# A nanobody against the PH domain of phospholipase C gamma-1

The surface this nanobody covers is mostly helical. It is formed by the C-terminal helix of the target domain and the short N-terminal helix beside it, with strands and loops around the rim. The target is the PH domain of human 1-phosphatidylinositol 4,5-bisphosphate phosphodiesterase gamma-1, and the binder is a VHH of 119 residues.

Target sequence: RSLEVGTVMTLFYSKKSQRPERKTFQVKLETRQITWSRGADKIEGAIDIREIKEIRPGKTSRDFDRYQEDPAFRPDQSHCFVILYGMEFRLKTLSLQATSEDEVNMWIKGLTWLME

Starting nanobody: EVQLVESGGGLVQPGGSLTLSCAASGSTITNYSPAWYRQAPGKKRELVAGIITPDSTLYMDSVKGRFTISRDNAKNSVYLQMNSLRAEDTAVYYCAALRIAGYKITDYWGQGTLVTVSS

Predicted starting complex, target first:
């Protein structure tokens, strides 16, 4: 619903050895972070919104490409987006599958505003 | 393409209220997601509030509970109601309109309206 309450999305990892997993993603406005967790209590990772370089709608990363032949992990383009973040010589991706195009648009709009 | 013009800025004492207006022309504001930003002297422009969908708004913590963003589709306008104003709210306030269509993110900006909160 809102970015602060949290959105369950499937994370497609950068490492081949980690299969996609469902996580709860939240925007923390106080610290300007995106955080994710496998449940309500334990934050597993975070990125600083100020380190975001680009947001790409769709399945626009190698993280998604690894699974193009896997029927269990073939989300619709309209349900996916990629966050590029980090330092200029070590860019990373956060590749996310939401449950609807509306959720993708909510995240892209909110993050675009917070990055401005 | 949409054009945005802000109005309603001025000088107000701490604790006071102002309503900012943003008139849209050239296109209906319903095609866009509106937001307000502000830029204080010597600082970067920052988001204040935005309407993501008719049912979903985002407020920065510094203004939550004091400011309300709203939209009037019949008047093709966006508003920012600012209550309990503080000196820290002094800034030029900008109306913005965002659209995502396909893989394109497009935004439009007004010229800004000055709000000064001072004794």
């Amino acid at each position: 619903r809102s970015l602060e309450v949290g959105t369950v999305m499937t994370l497609f990892y950068s490492k081949k050895s980690q299969r996609p997993e469902r996580k709860t993603f939240q925007v923390k406005l106080e610290t300007r972070q995106i955080t994710w967790s496998r449940g309500a209590d334990k934050i597993e990772g975070a990125i600083d919104i100020r380190e975001i370089k680009e947001i790409r709608p769709g399945k626009t990363s190698r993280d998604f490409d690894r699974y193009q032949e896997d029927p269990a992990f073939r989300p619709d383009q309209s349900h996916c987006f990629v966050i590029l973040y980090g330092m200029e010589f070590r860019l990373k991706t956060l590749s996310l599958q939401a449950t609807s195009e509306d959720e993708v648009n909510m995240w892209i709009k909110g993050l675009t505003w917070l990055m401005e | 393409e949409v054009q945005l013009v802000e109005s309603g800025g001025g000088l107000v004492q701490p604790g006071g209220s102002l309503t900012l207006s943003c008139a849209a022309s050239g296109s209906t504001i319903t095609n866009y997601s509106p937001a307000w930003y502000r830029q204080a002297p010597g600082k970067k422009r920052e988001l204040v509030a935005g309407i993501i969908t008719p049912d979903s708004t985002l407020y920065m913590d510094s203004v939550k509970g004091r400011f309300t963003i709203s939209r009037d589709n019949a008047k093709n306008s966006v508003y920012l109601q600012m209550n309990s104003l503080r000196a820290e709210d002094t800034a030029v306030y900008y109306c913005a309109a965002l659209r995502i269509a396909g893989y394109k993110i497009t935004d439009y900006w007004g010229q800004g309206t000055l709000v000064t909160v001072s004794s």

All structures and binding effects described here are computed, not measured. Numbering runs sequentially along each chain and follows no antibody scheme. Each candidate is made by mutating the parent, meaning the best nanobody so far.

At the outset, target Trp113 lies against binder Ser33, Ala35, Tyr37, Leu47, Ile52 and Leu98. One helical turn away, target Lys109 hydrogen-bonds to binder Ser33 and the backbone of Ile52.

## 1. G50I + I100W

With G50I in CDR2 and I100W in CDR3, predicted affinity decreases sharply. In the parent, Gly50 just grazes target Trp113, and Ile100 rests on target Ile108 and Lys109. The candidate has no reliable pose, so its contacts cannot be read. A branched side chain may crowd Trp113, or the new indole may not fit against the helix, but the two effects cannot be separated.

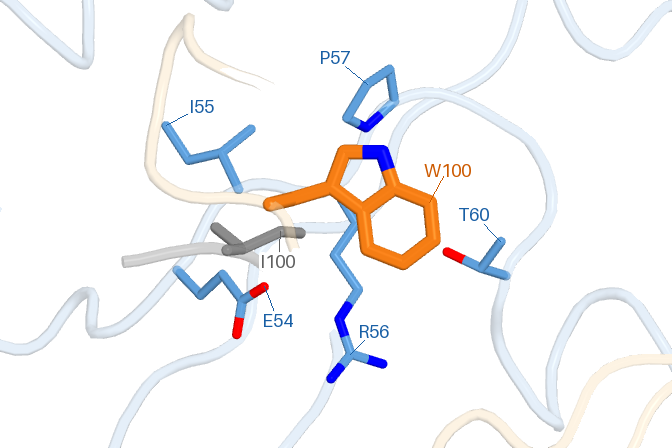
I100W with the old binder laid onto the new pose, showing the old side chain in gray, the new one in orange, and target Glu54, Ile55, Arg56, Pro57 and Thr60 in blue. In every panel, a dashed line is a polar contact in that particular model; the text follows the consensus of the predictions, so the two can differ.

## 2. S56Y + Y103G

Pairing S56Y in CDR2 with Y103G in CDR3 is computed to be favorable, and this candidate becomes the parent. Ser56 hardly reached target Arg1, whereas the tyrosine lies against target Arg1, Leu3 and Met106 and hydrogen-bonds to the Leu3 backbone.

Binder position 103 gives up a hydrogen bond to target Gln77 and most of its contact with target Pro57. Nearby, binder Ile105 picks up target Ile55 and Pro57, and binder Ile100 reaches target Asn105. Covering the hydrophobic Leu3 and Met106 is a plausible source of the gain, though this pair alone cannot establish that.

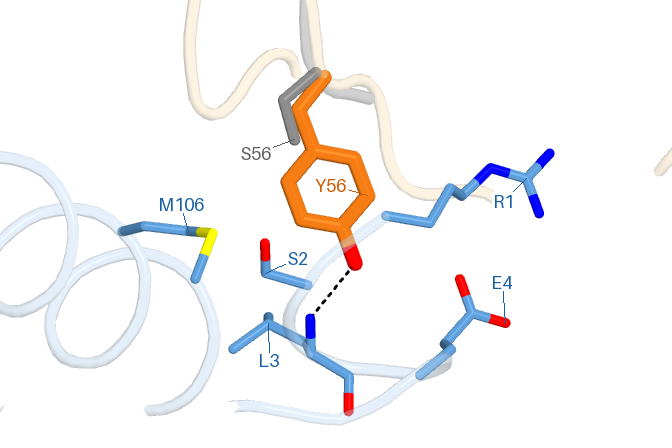
S56Y beside target Arg1, Ser2, Leu3, Glu4 and Met106.

## 3. P34M + I105W

The candidate carrying P34M in CDR1 and I105W in CDR3 ranks far worse. Pro34 had only a glancing contact with target Trp113, while Ile105 fitted against target Ile55, Pro57 and Ile108. The mutant cannot be placed on the target with confidence. Replacing the proline could disturb the binder around Trp113, and tryptophan could be too large for the isoleucine's niche.

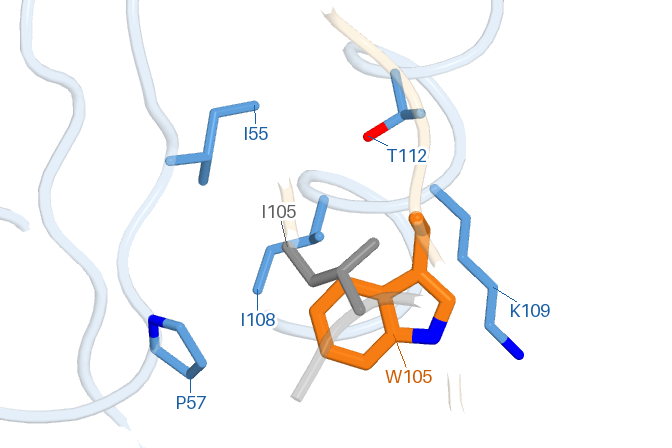
I105W among target Ile55, Pro57, Ile108, Lys109 and Thr112.

## 4. K104R

K104R in CDR3 leaves predicted affinity essentially unchanged, and the parent stays. Neither lysine nor arginine holds a steady contact with the target, and the charge is conserved. Elsewhere, binder Thr53 gains target Met106 and binder Ser33 loses its hydrogen bond to target Lys109, without evident net effect.

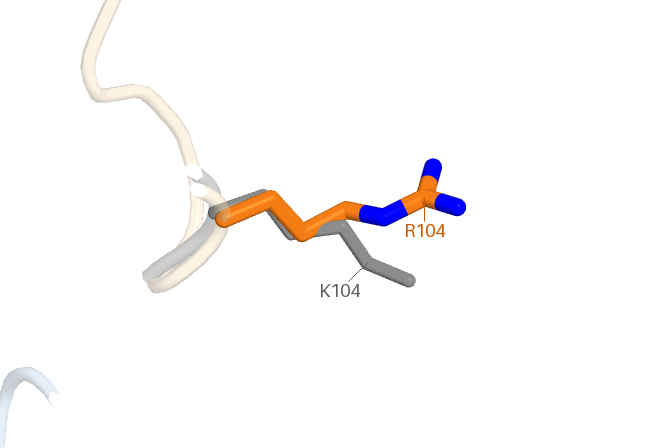
K104R, with no target residue close enough to draw.

## 5. G103Y

Restoring the CDR3 tyrosine with G103Y is computed to be neutral, so glycine is retained. The ring lies against target Pro57, Gly58 and Gln77, where glycine only brushed the proline, but binder Ser33 and Ile52 lose contact with target Trp113. Since either residue serves at position 103, the gain in candidate 2 most likely came from S56Y.

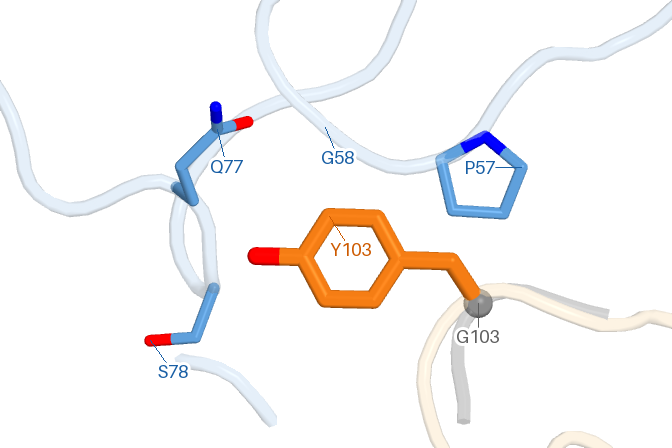
G103Y next to target Pro57, Gly58, Gln77 and Ser78.

## 6. T30R

T30R in CDR1 ranks level with the parent and is not adopted. Neither threonine nor arginine engages the target persistently, which probably explains the tolerance for a longer, charged side chain. Binder Met60 slips away from target Leu114 at no apparent cost.

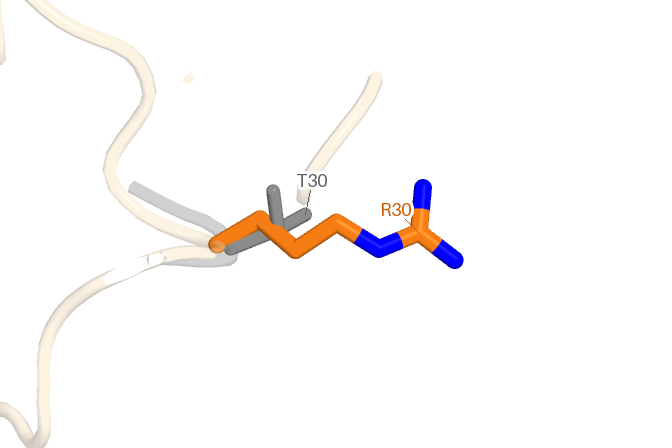
T30R, with no target residue within drawing distance.

## 7. Y56L

Predicted affinity holds steady with Y56L in CDR2, and the parent keeps its tyrosine. Leucine still covers target Leu3 and Met106, though it loses target Arg1 and the hydrogen bond to the Leu3 backbone. This suggests that hydrophobic cover is the main contribution of position 56 and that the hydroxyl is dispensable.

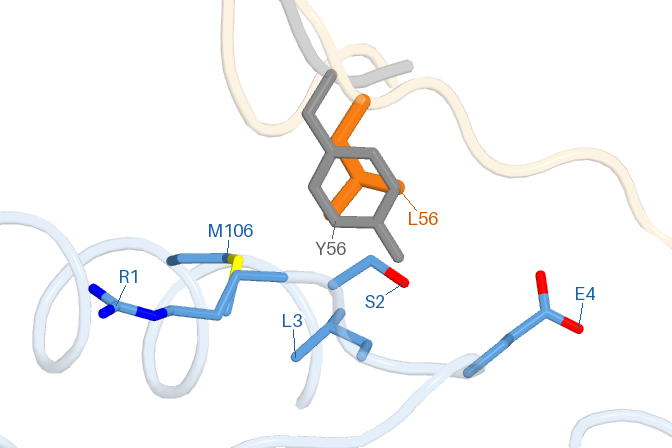
Y56L facing target Arg1, Leu3, Glu4 and Met106.

## 8. S33W + Y56Q

Together, S33W in CDR1 and Y56Q in CDR2 are computed to be strongly unfavorable. No trustworthy pose emerges. In the parent, Ser33 sits against target Lys109 and Trp113 and hydrogen-bonds to the lysine, so there may be little room for an indole. Glutamine is also a more polar partner than tyrosine for target Leu3 and Met106. Either mutation, or both, could be responsible.

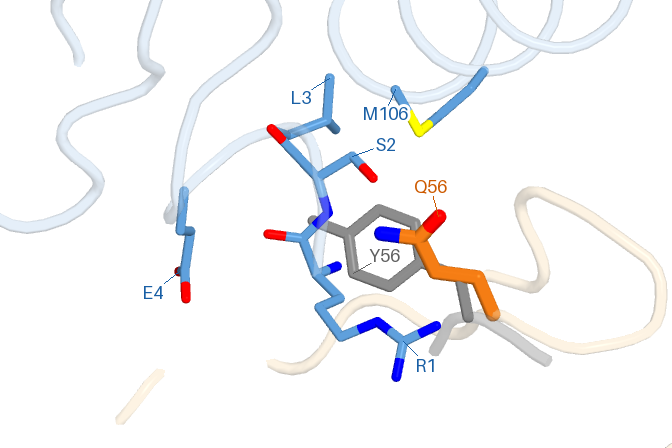
Y56Q near target Arg1, Leu3, Glu4 and Met106.

## 9. I100L

The CDR3 mutation I100L makes no appreciable difference to predicted affinity and is left behind. Leucine keeps target Asn105 and Ile108 but lets go of target Lys109, and binder Ile105 loses target Ile55 and Pro57. Both isomers appear to give this part of the helix adequate aliphatic cover.

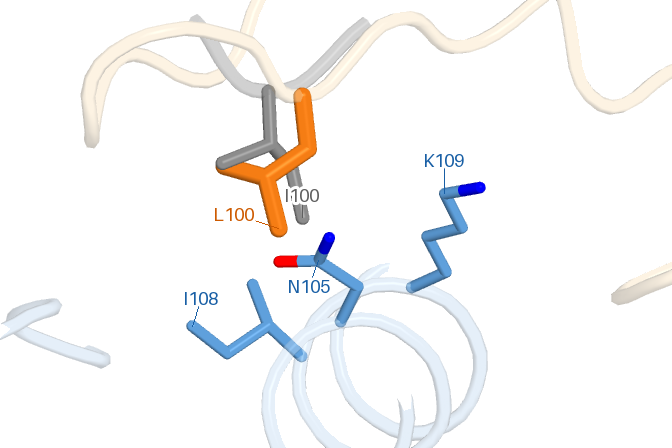
I100L alongside target Asn105, Ile108 and Lys109.

## 10. T57S

With T57S in CDR2, predicted affinity increases slightly, and the mutation is carried forward. Neither residue has a lasting contact with the target, so the contacts do not explain this small gain.

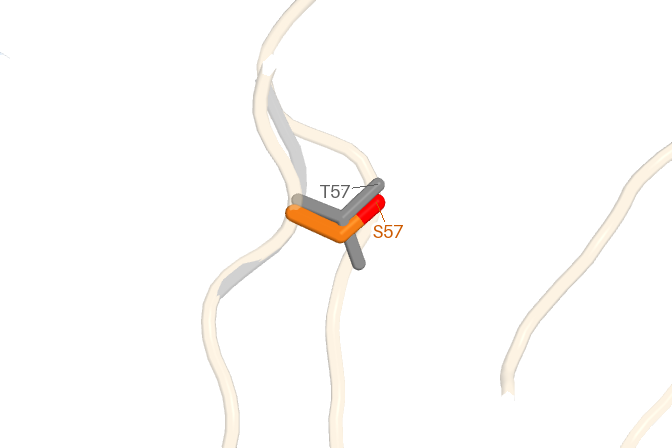
T57S, with no target residue near enough to be shown.

## 11. I52M + L98W

Combining I52M in CDR2 with L98W in CDR3 gives a large decrease in predicted affinity. Met52 keeps the isoleucine's contacts with target Met106 and Trp113 and adds target Lys109, including a backbone hydrogen bond. Trp98 retains target Thr112 and Trp113 but trades Lys109 for Glu116.

The likely cost lies next door: binder Ala35 and Tyr37 both come off target Trp113, and Tyr37 loses its hydrogen bond to that residue's backbone. One or both new side chains may be pushing the helix away from the framework.

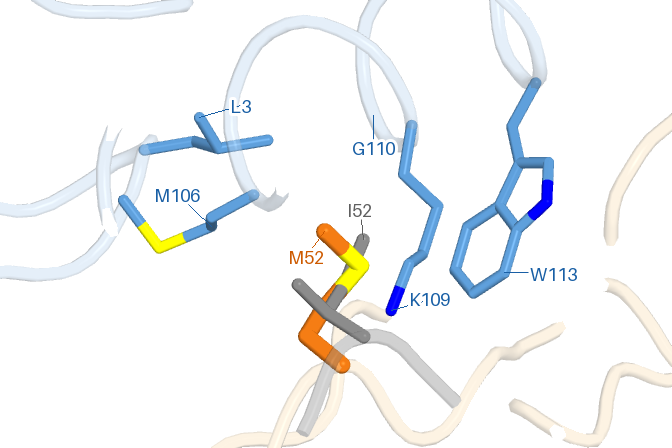
I52M with target Leu3, Met106, Lys109, Gly110 and Trp113.

## 12. D107I

D107I, near the end of CDR3, ranks better and gives the new parent. The aspartate had no stable contact, while isoleucine rests on target Thr112 and Glu116. In the starting design this aspartate lay near the like-charged Glu116, so the benefit may come from removing a negative charge as well as from the new contact.

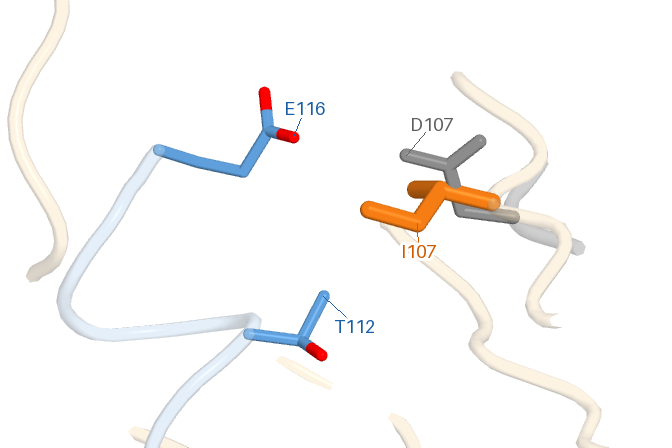
D107I opposite target Thr112 and Glu116.

## 13. T30R + I107T

When T30R in CDR1 is joined by I107T in CDR3, predicted affinity increases, and both pass into the parent. Arg30, like the threonine before it, finds no steady partner. Thr107 only skims target Thr112 and no longer lies against target Glu116. Farther off, binder Met60 gains target Leu29, binder Leu58 loses target Leu114, and binder Asp61 approaches the like-charged target Glu4.

These contacts offer no clear explanation. T30R alone was neutral in an earlier parent, which points tentatively to position 107.

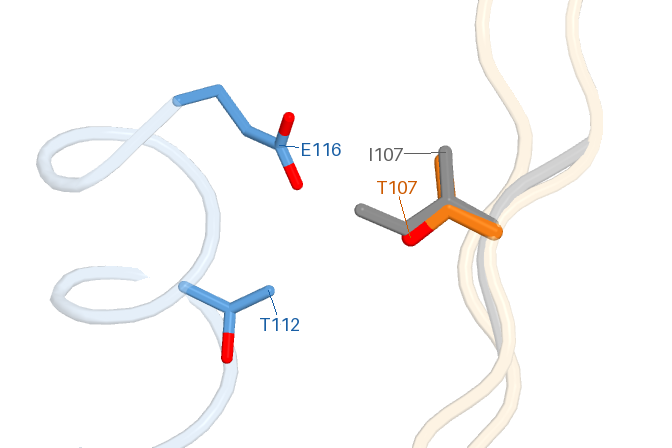
I107T beside target Thr112 and Glu116.

## 14. T107I

The reversal T107I, with Arg30 left in place, is computed to be unfavorable. Isoleucine touches more of the target than threonine does, reaching Thr112, Trp113 and Glu116. However, binder Ser33 exchanges its hydrogen bond to target Lys109 for one to Trp113, and binder Leu47 loses target Leu114. This single mutation shows that the predictions prefer threonine here, perhaps because a smaller side chain fits more easily against the helix.

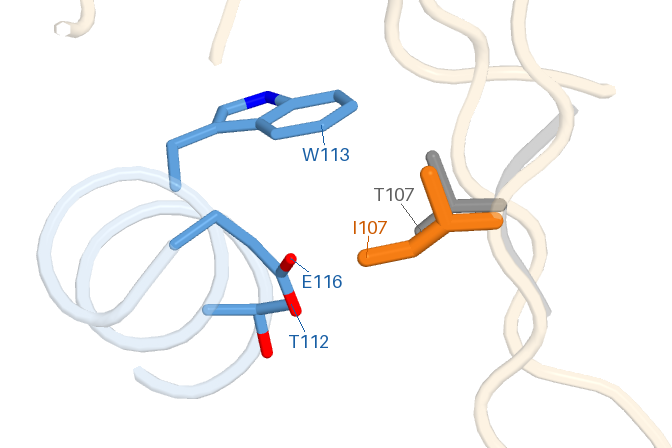
T107I with target Thr112, Trp113 and Glu116.

## 15. G103W + I105E

Predicted affinity decreases greatly with the CDR3 pair G103W + I105E. Unlike glycine, Trp103 spreads over target Pro57, Gly58 and Gln77. Glu105 keeps target Ile108 but loses target Ile55 and Pro57. Across the interface, binder Leu58 and Met60 leave target Leu29, and a new salt bridge between binder Asp55 and target Arg1 does not compensate. A carboxylate on a hydrophobic patch is the likelier culprit, although the tryptophan is not tested separately.

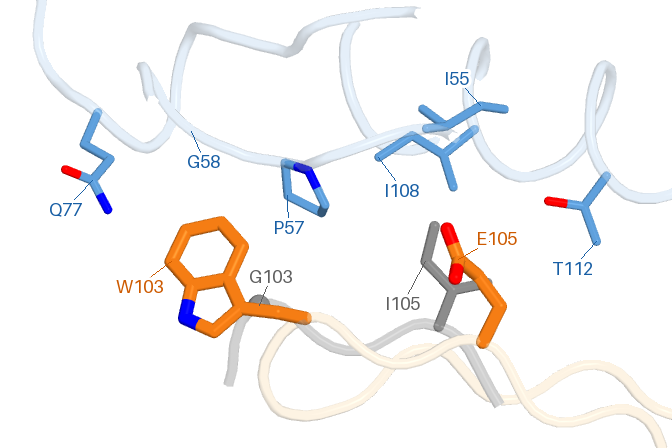
I105E and G103W among target Ile55, Pro57, Gly58, Gln77, Ile108 and Thr112.

## 16. N31D + T107V

N31D in CDR1 with T107V in CDR3 ranks about the same as the parent, and neither is kept. Position 31 has no regular target contact before or after. Valine, close to threonine in size, settles against target Trp113.

Binder Ser33 and Leu47 shift just as in candidate 14, so those shifts alone cannot account for the decrease there. Size may matter more than the hydroxyl at position 107, provided N31D is not masking an effect.

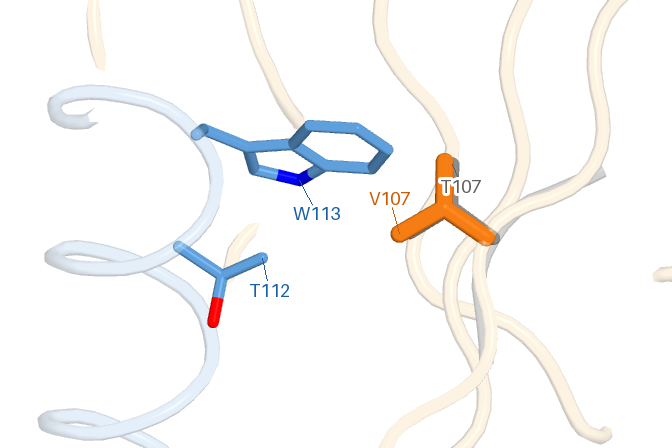
T107V next to target Thr112 and Trp113.

## 17. I51W + Y56W

The CDR2 pair I51W + Y56W ranks worse, and the parent stands. Ile51 scarcely met target Trp113, and Trp51 hydrogen-bonds to it through the binder backbone. Trp56 stays on target Arg1 and Leu3 but lacks the tyrosine's hydrogen bonds to their backbones and its contacts with target Ser2 and Met106. Losing Met106, which both tyrosine and leucine cover, may matter, as may the added bulk at position 51.

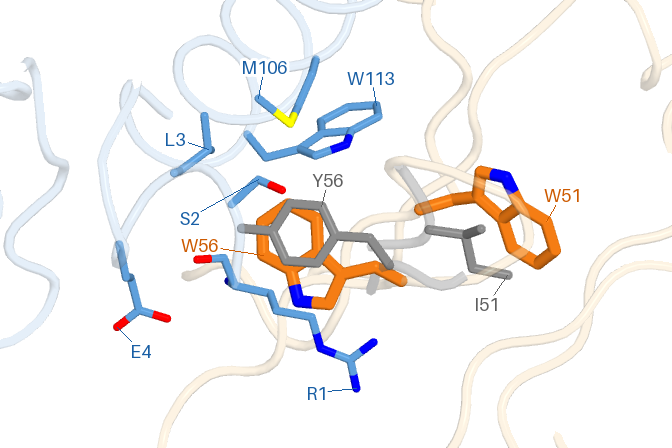
Y56W and I51W with target Arg1, Ser2, Leu3, Glu4, Met106 and Trp113.

## The resulting design

The best design is candidate 13, which carries T30R + S56Y + T57S + Y103G + D107T relative to the start. It ranks far better than the starting nanobody, and its interface is predicted with confidence.

Final nanobody: EVQLVESGGGLVQPGGSLTLSCAASGSTIRNYSPAWYRQAPGKKRELVAGIITPDYSLYMDSVKGRFTISRDNAKNSVYLQMNSLRAEDTAVYYCAALRIAGGKITTYWGQGTLVTVSS

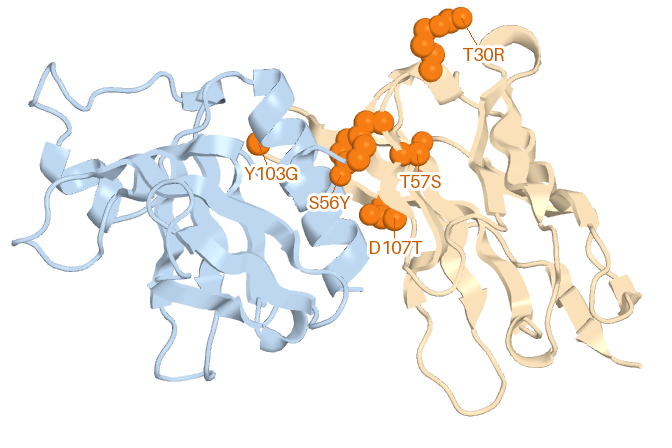
The whole final complex, with the target in pale blue, the binder in pale orange and the side chains that differ from the start as orange spheres.

## What this target wants from a binder

The predictions favor a close fit around target Trp113 and Lys109. The binder supplies it with small residues at Ser33 and Ala35, aliphatic ones at Leu47, Ile52 and Leu98, and a hydrogen bond from Tyr37 to the Trp113 backbone. Alongside, binder Leu58 and Met60 cover target Leu29, and binder Lys64 pairs with target Glu4, though no mutation tests these positions.

Around that core, the predictions favor tyrosine or leucine at binder position 56 to cover target Leu3 and Met106, and isoleucine or leucine at binder position 100 against target Ile108. Binder Ile105 suits the hydrophobic patch of target Ile55, Pro57 and Ile108. At binder position 107, near target Glu116, a small uncharged residue is preferred: threonine, or probably valine. Binder positions 30, 103 and 104 tolerate the single mutations tried.

The main things to avoid appear to be extra bulk against the C-terminal helix and acidic residues at binder positions 105 and 107. Every candidate that introduces a tryptophan has lower predicted affinity, although each carries a second mutation that may share the blame.